# Minibinder substitutions against a cupin domain-containing protein from Lactobacillaceae

Target sequence: MRLDLKNLINYHDEQISSRFLSDKIGTSAPLTLYAFAANETISNEVSQLQKVFMVLEGQLQVSYATTEREEIATAGELIIVPANEAHNLKALTPCKYFQLELPSNN

Starting binder: DEEVRRSRRAFRRLARDPNVRLVAKLSVEPVDPDTARVTLLYPDTVGGETIENQAIFLLPREELPDIRV

All structures and outcomes here are computational predictions, and none has been tested experimentally.

## Step 1: I51K + Q54E

Both positions lie in the binder's third strand. I51 rests against target R19, while Q54 hydrogen-bonds to target S18 through backbone and side chain.

The pair is predicted to be deleterious, so the starting design remains the current lead. E54 keeps its hold on S18 and adds a hydrogen bond to the target's F20 backbone. K51 leaves R19 for the backbone of target N7. Lysine may be a poor neighbor for a positively charged arginine, although the two substitutions cannot be judged separately.

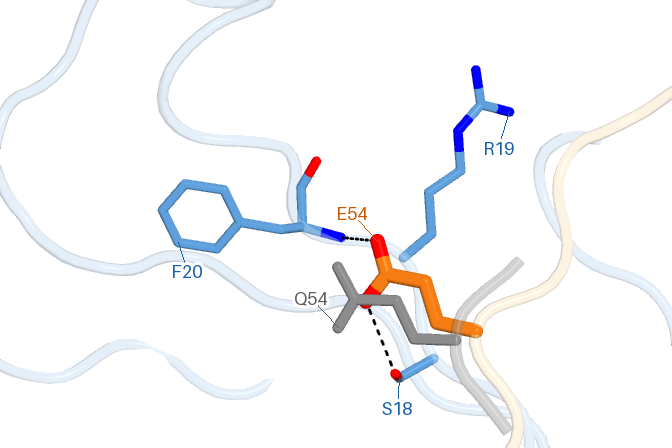
Q54E beside target S18, R19 and F20, with the old side chain gray, the new one orange and target residues blue. Dashes in these pictures mark polar contacts in a single prediction; the text follows the consensus of the predictions, so the two can differ.

## Step 2: I51V + A55G

In the same strand, I51 contacts target R19 and A55 lies against target Q15.

Predicted affinity increases, and this variant becomes the current lead. V51 preserves the nonpolar contact with R19, whereas G55 only grazes target Q15 and I16, and binder Q54 loses a backbone hydrogen bond to S18. The contacts do not explain the gain, though smaller side chains might let the strand settle more comfortably.

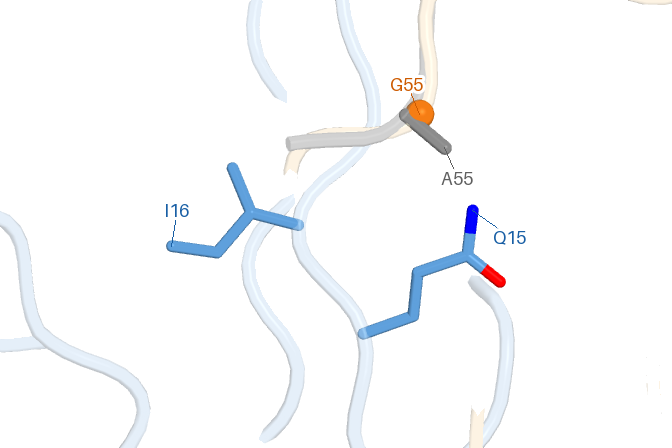
A55G with target Q15 and I16.

## Step 3: P43E + D44E + R68S

D44, in the binder's second strand, hydrogen-bonds to target N10 and H12. Neither its neighbor P43 nor the loop residue R68 touches the target consistently.

The modelled interface deteriorates, and the substitutions are dropped. E44 keeps the same partners, and E43 and S68 find no steady ones. Some contacts appear elsewhere, but binder E3 and R6 lose hydrogen bonds to target T41 and the N39 backbone. The cost may therefore be indirect, through a shift of the binder's first helix.

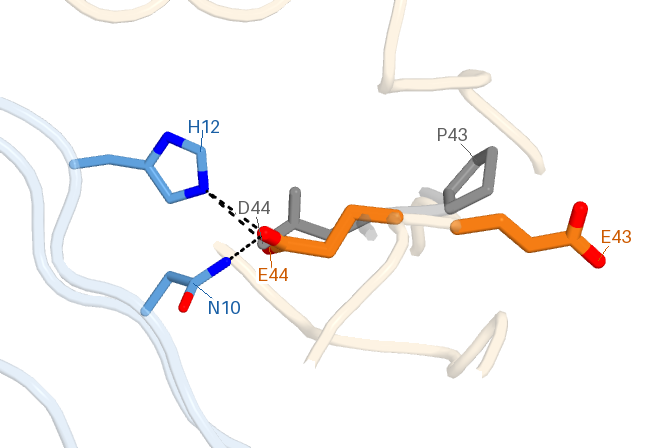
D44E and P43E with target N10 and H12.

## Step 4: E29D + D44E + Q54E

E29, in the binder's first strand, sits near the like-charged target E45. D44 bonds to target N10 and H12, and Q54 pairs with target S18.

Predicted affinity decreases sharply, leaving the lead unchanged. E44 and E54 retain their partners, and D29 only brushes target S43 and N44. The visible damage is in the helix, where binder R6 and R9 lose their salt bridges to target E40 and E14, and binder E3 approaches E40. These changes could explain the drop, but cannot be traced to one substitution.

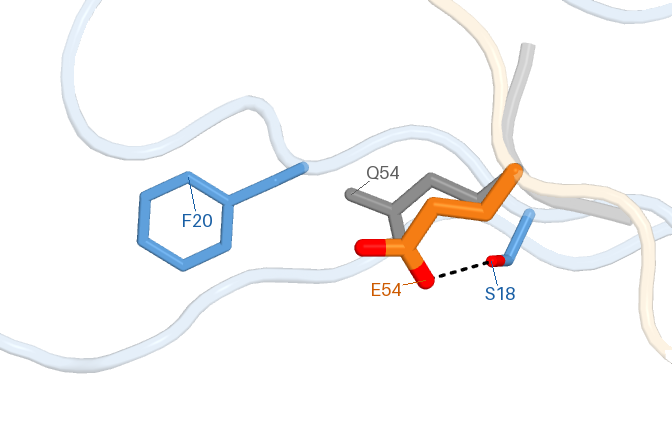
Q54E with target S18 and F20.

## Step 5: R9F + V46N

The binder's helical R9 forms a salt bridge with target E14, and V46 in the second strand nestles against target L8 and I9.

This combination is predicted to be strongly deleterious and is discarded. The binder has no reliable placement, so new contacts cannot be read. Phenylalanine cannot supply the charge that E14 attracts, and polar asparagine is a poor match for leucine and isoleucine. Either mismatch could be responsible.

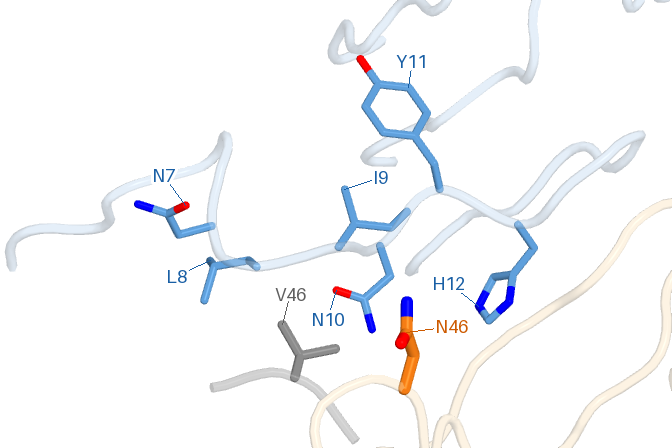
V46N overlaid on the lead's pose, with target N7, L8, I9, N10, Y11 and H12.

## Step 6: R6N + Y42N + Q54T

From the binder's helix, R6 reaches target E40 with a salt bridge and the N39 backbone with a hydrogen bond. On the strands, Y42 bonds to target Q15 and Q54 to target S18.

The modelled interface deteriorates severely, and the lead stands. How the variant would sit on the target is uncertain. All three replacements are polar but shorter, so they may fall short of their partners, and N6 also lacks arginine's charge.

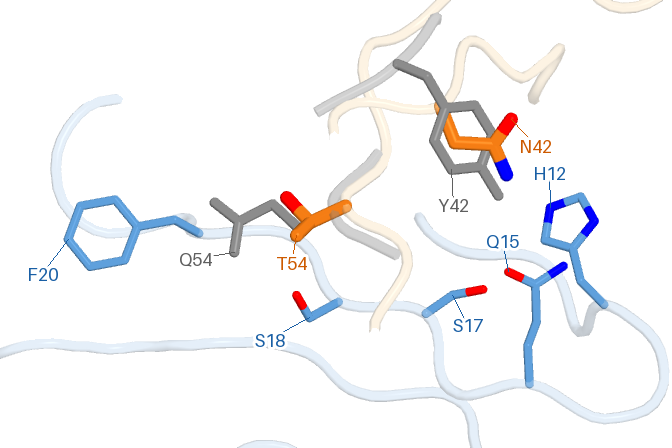
Q54T and Y42N with target H12, Q15, S17, S18 and F20.

## Step 7: A10G + D44E + T45I

The binder's helical A10 touches target E14. In the second strand, D44 bonds to target N10 and H12, and the T45 backbone bonds to N10.

The trio is predicted to be beneficial, and all three substitutions enter the current lead. E44 maintains its hydrogen bonds, while G10 and I45 make only marginal contact. Binder R6, R9 and R13 now lie more closely against target E40, E14 and D13, respectively. Removing alanine's methyl group may let the helix approach this acidic patch, but no variant isolates that effect. D44E also appears in steps 3 and 4, so it does not ensure a gain.

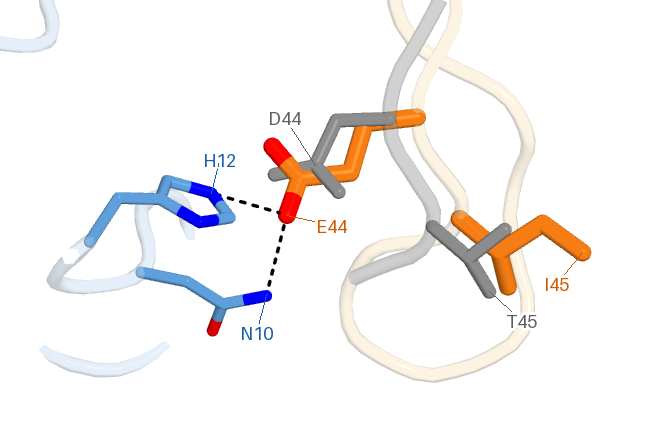
D44E and T45I with target N10 and H12.

## Step 8: R6G

Binder R6 now lies along target E14, N39 and E40, bonding to the N39 backbone and forming a salt bridge with E40.

Predicted affinity decreases, so arginine stays. G6 retains only a faint contact with E14, and binder R13 loses its close contact with target D13. This single substitution suggests that a long, positive side chain is valuable here, though glycine may also loosen the helix.

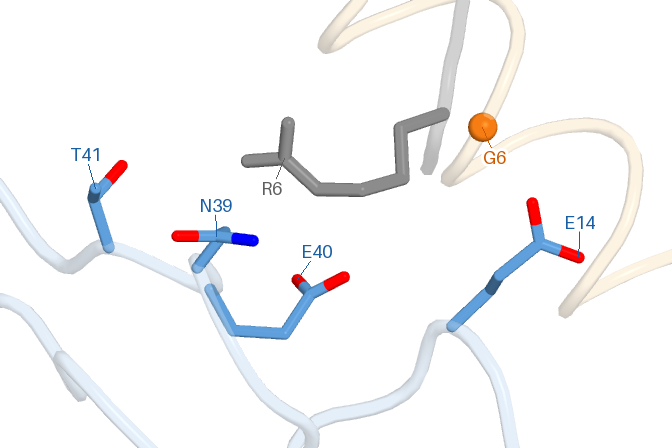
R6G with target E14, N39, E40 and T41.

## Step 9: E44D + V51I + I56E

Binder E44 bonds to target N10 and H12, and V51 touches target R19. I56, in the third strand, meets target I16 through both backbone pairing and side-chain contact.

A large decrease in predicted affinity rules this variant out, and no dependable binding geometry emerges. D44 and I51 both occur in the starting design, which has a defined interface. That makes I56E the likeliest cause, since it puts a charge against a hydrophobic neighbor, but it is not tested alone.

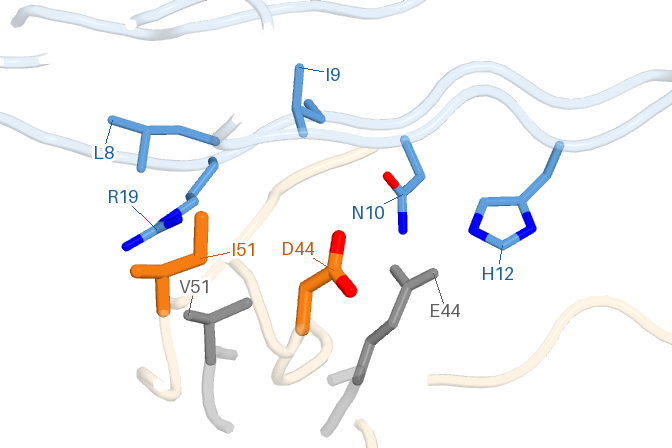
E44D and V51I overlaid on the lead's pose, with target L8, I9, N10, H12 and R19.

## Step 10: I45L + V46L + F57H

In the binder's second strand, I45 skims target N10 while V46 contacts target L8 and N10. F57, in the third strand, leans on target Q15.

The set is predicted to be deleterious and is not kept. H57 stays against Q15 and adds a hydrogen bond, but L45 has no steady partner and L46 retains only L8. Isoleucine and valine branch close to the backbone and favor strands, so leucine may support this segment less well.

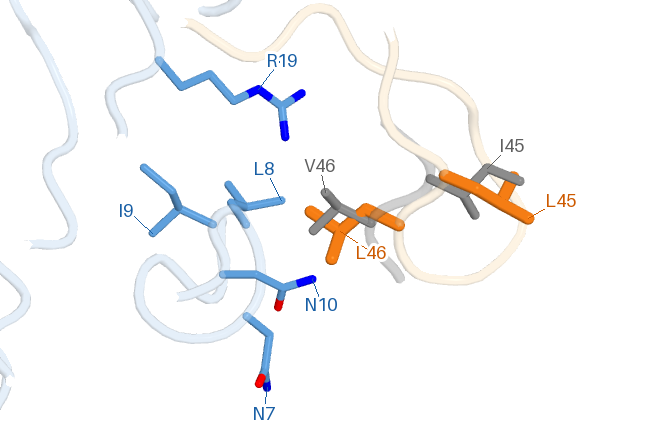
V46L and I45L with target N7, L8, I9, N10 and R19.

## Step 11: R6Y + F57I

Binder R6 engages target E14, N39 and E40 from the helix, and the ring of F57 covers target Q15.

The modelled interface deteriorates markedly, so the lead is retained. The binder's position becomes too uncertain to assign contacts. Tyrosine is large but cannot form the salt bridge to E40, which fits the apparent need for charge in step 8. Losing the flat ring at position 57 may add to the cost.

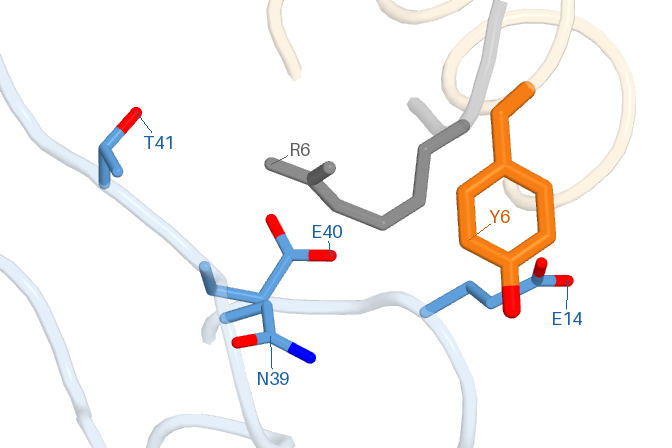
R6Y overlaid on the lead's pose, with target E14, N39, E40 and T41.

## Step 12: R37K + I45L + F57T

In the lead, the binder's second strand makes light contact through R37 with target I42 and S43, and through I45 with target N10. F57 rests on target Q15.

Predicted affinity falls steeply and the variant is set aside, with no trustworthy arrangement to inspect. The first two substitutions are chemically conservative, whereas threonine offers Q15 much less surface than phenylalanine. F57T is thus a plausible cause, although I45L also accompanies the decline in step 10.

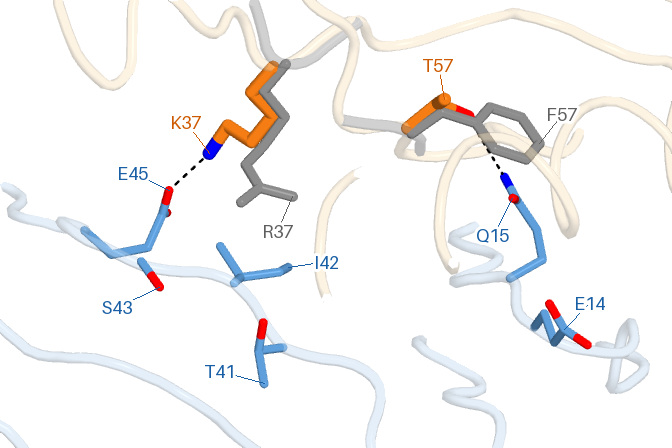
R37K and F57T with target E14, Q15, T41, I42, S43 and E45.

## Step 13: Y42E + N53G

Binder Y42 hydrogen-bonds to target Q15. N53, in the third strand, sits loosely among target I9, H12, Q15, S17 and S18.

Together these are predicted to be highly deleterious, and neither is adopted. No convincing complex is obtained. Glutamate replaces an aromatic ring with a negative charge close to an already acidic target loop, while glycine may make the strand too flexible.

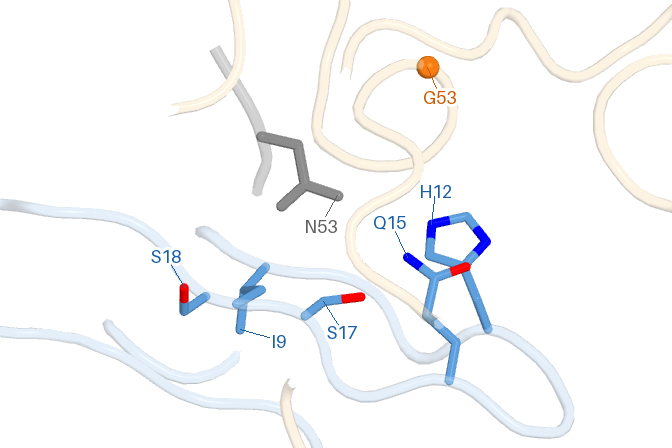
N53G overlaid on the lead's pose, with target I9, H12, Q15, S17 and S18.

## Step 14: E44N

The carboxylate of binder E44 hydrogen-bonds to target N10 and H12.

The modelled interface deteriorates, and glutamate is retained. N44 stays on H12 but lets go of N10. New hydrogen bonds from the binder's I45 backbone to N10 and from binder N53 to target Q15 apparently do not compensate. Aspartate and glutamate each bridge N10 and H12, suggesting that the acidic group matters more than length for this contact.

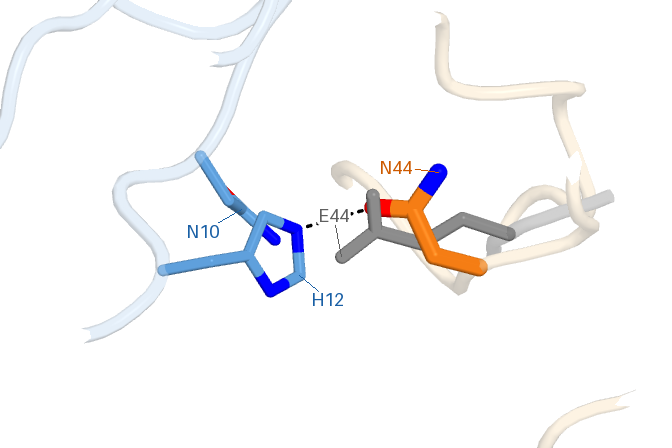
E44N with target N10 and H12.

## Step 15: V51K

Binder V51 presents a small nonpolar side chain to target R19.

Predicted affinity decreases greatly, so valine remains. K51 still touches R19, but brings its positive charge close to both R19 and target K24. Binder R6 also loses close contact with target E40. Charge repulsion is the likely explanation, and it fits lysine turning away from R19 in step 1.

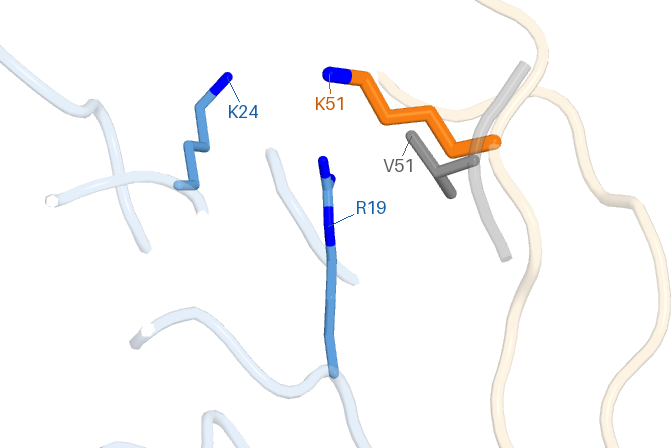
V51K with target R19 and K24.

## Step 16: N53S

Binder N53 is within glancing distance of target I9, H12, Q15, S17 and S18, without a firm hold on any.

The substitution is predicted to be beneficial and joins the current lead. S53 itself only grazes S18, but its neighbors gain: binder Y42 bonds to target H12, and E44 and V46 close in on target N10 and I9. Serine probably frees room for them. Smaller need not always be better, since glycine in step 13 is never assessed apart from Y42E.

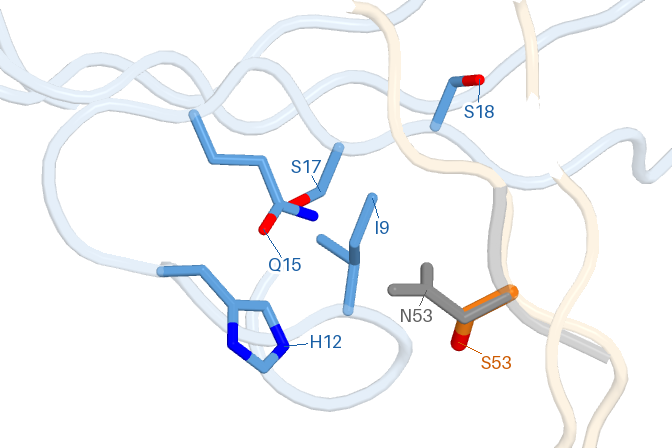
N53S with target I9, H12, Q15, S17 and S18.

## Step 17: G47R

G47, in a binder loop, makes only fleeting contact with target N7.

The change is predicted to be neutral, and the lead keeps glycine. R47 forms a salt bridge with target D4 and lies against N7, but binder V46 loses contact with target I9 and N10. The gain and the loss appear to cancel.

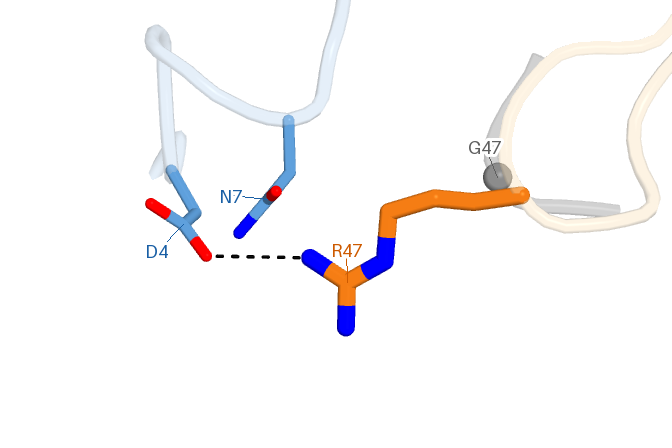
G47R with target D4 and N7.

## Step 18: E3K + Y42Q + E44S

The binder's helical E3 hydrogen-bonds to target T41. Y42 bonds to target H12 and Q15, and E44 to target N10 and H12.

The modelled interface deteriorates drastically, and the lead is unchanged. The variant cannot be placed reliably. Removing the ring at 42 and the carboxylate at 44 probably disrupts the network around H12, and the charge reversal at 3 may also contribute.

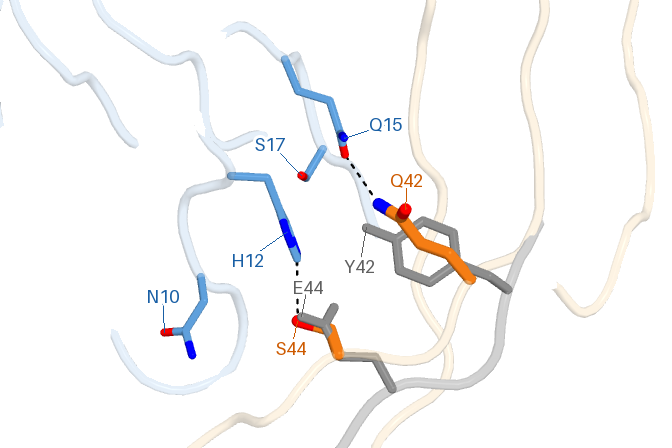
Y42Q and E44S with target N10, H12, Q15 and S17.

## The final design

The best design overall is the lead from step 16, carrying A10G + D44E + T45I + I51V + N53S + A55G. Its predicted affinity is far higher than that of the start, and its interface is modelled with confidence.

Final binder: DEEVRRSRRGFRRLARDPNVRLVAKLSVEPVDPDTARVTLLYPEIVGGETVESQGIFLLPREELPDIRV

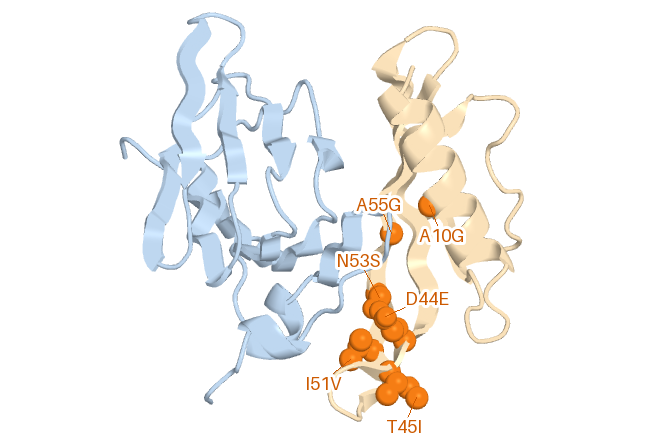
The final complex, with the target pale blue, the binder pale orange and side chains that differ from the start as orange spheres.

## What this target wants from a binder

The predictions favor positive side chains facing the target's acidic patch: binder R6 at E40, and R9 and R13 at E14. Only position 6 is tested alone. Nearby, binder E3 bonds to target T41, and R37 forms a salt bridge with target E45.

Along the target's I16 to S18 strand, they favor backbone pairing through binder Q54 and I56, with a hydrophobic side chain at 56. Around target N10, H12 and Q15, they favor an acid at binder position 44 and the aromatic Y42 and F57, although the evidence for the rings comes from combined substitutions. Compact nonpolar residues suit position 46, against target L8 and I9, and position 51, against target R19.

Where space seems tight, the predictions favor small residues: serine at binder position 53 and, less certainly, glycine at 10 and 55. They disfavor a positive charge near target R19 and K24, removal of the charge at binder position 6 or 44, and probably polar replacements at 46 and 56. An added contact offers no predicted benefit when it costs a neighbor its fit.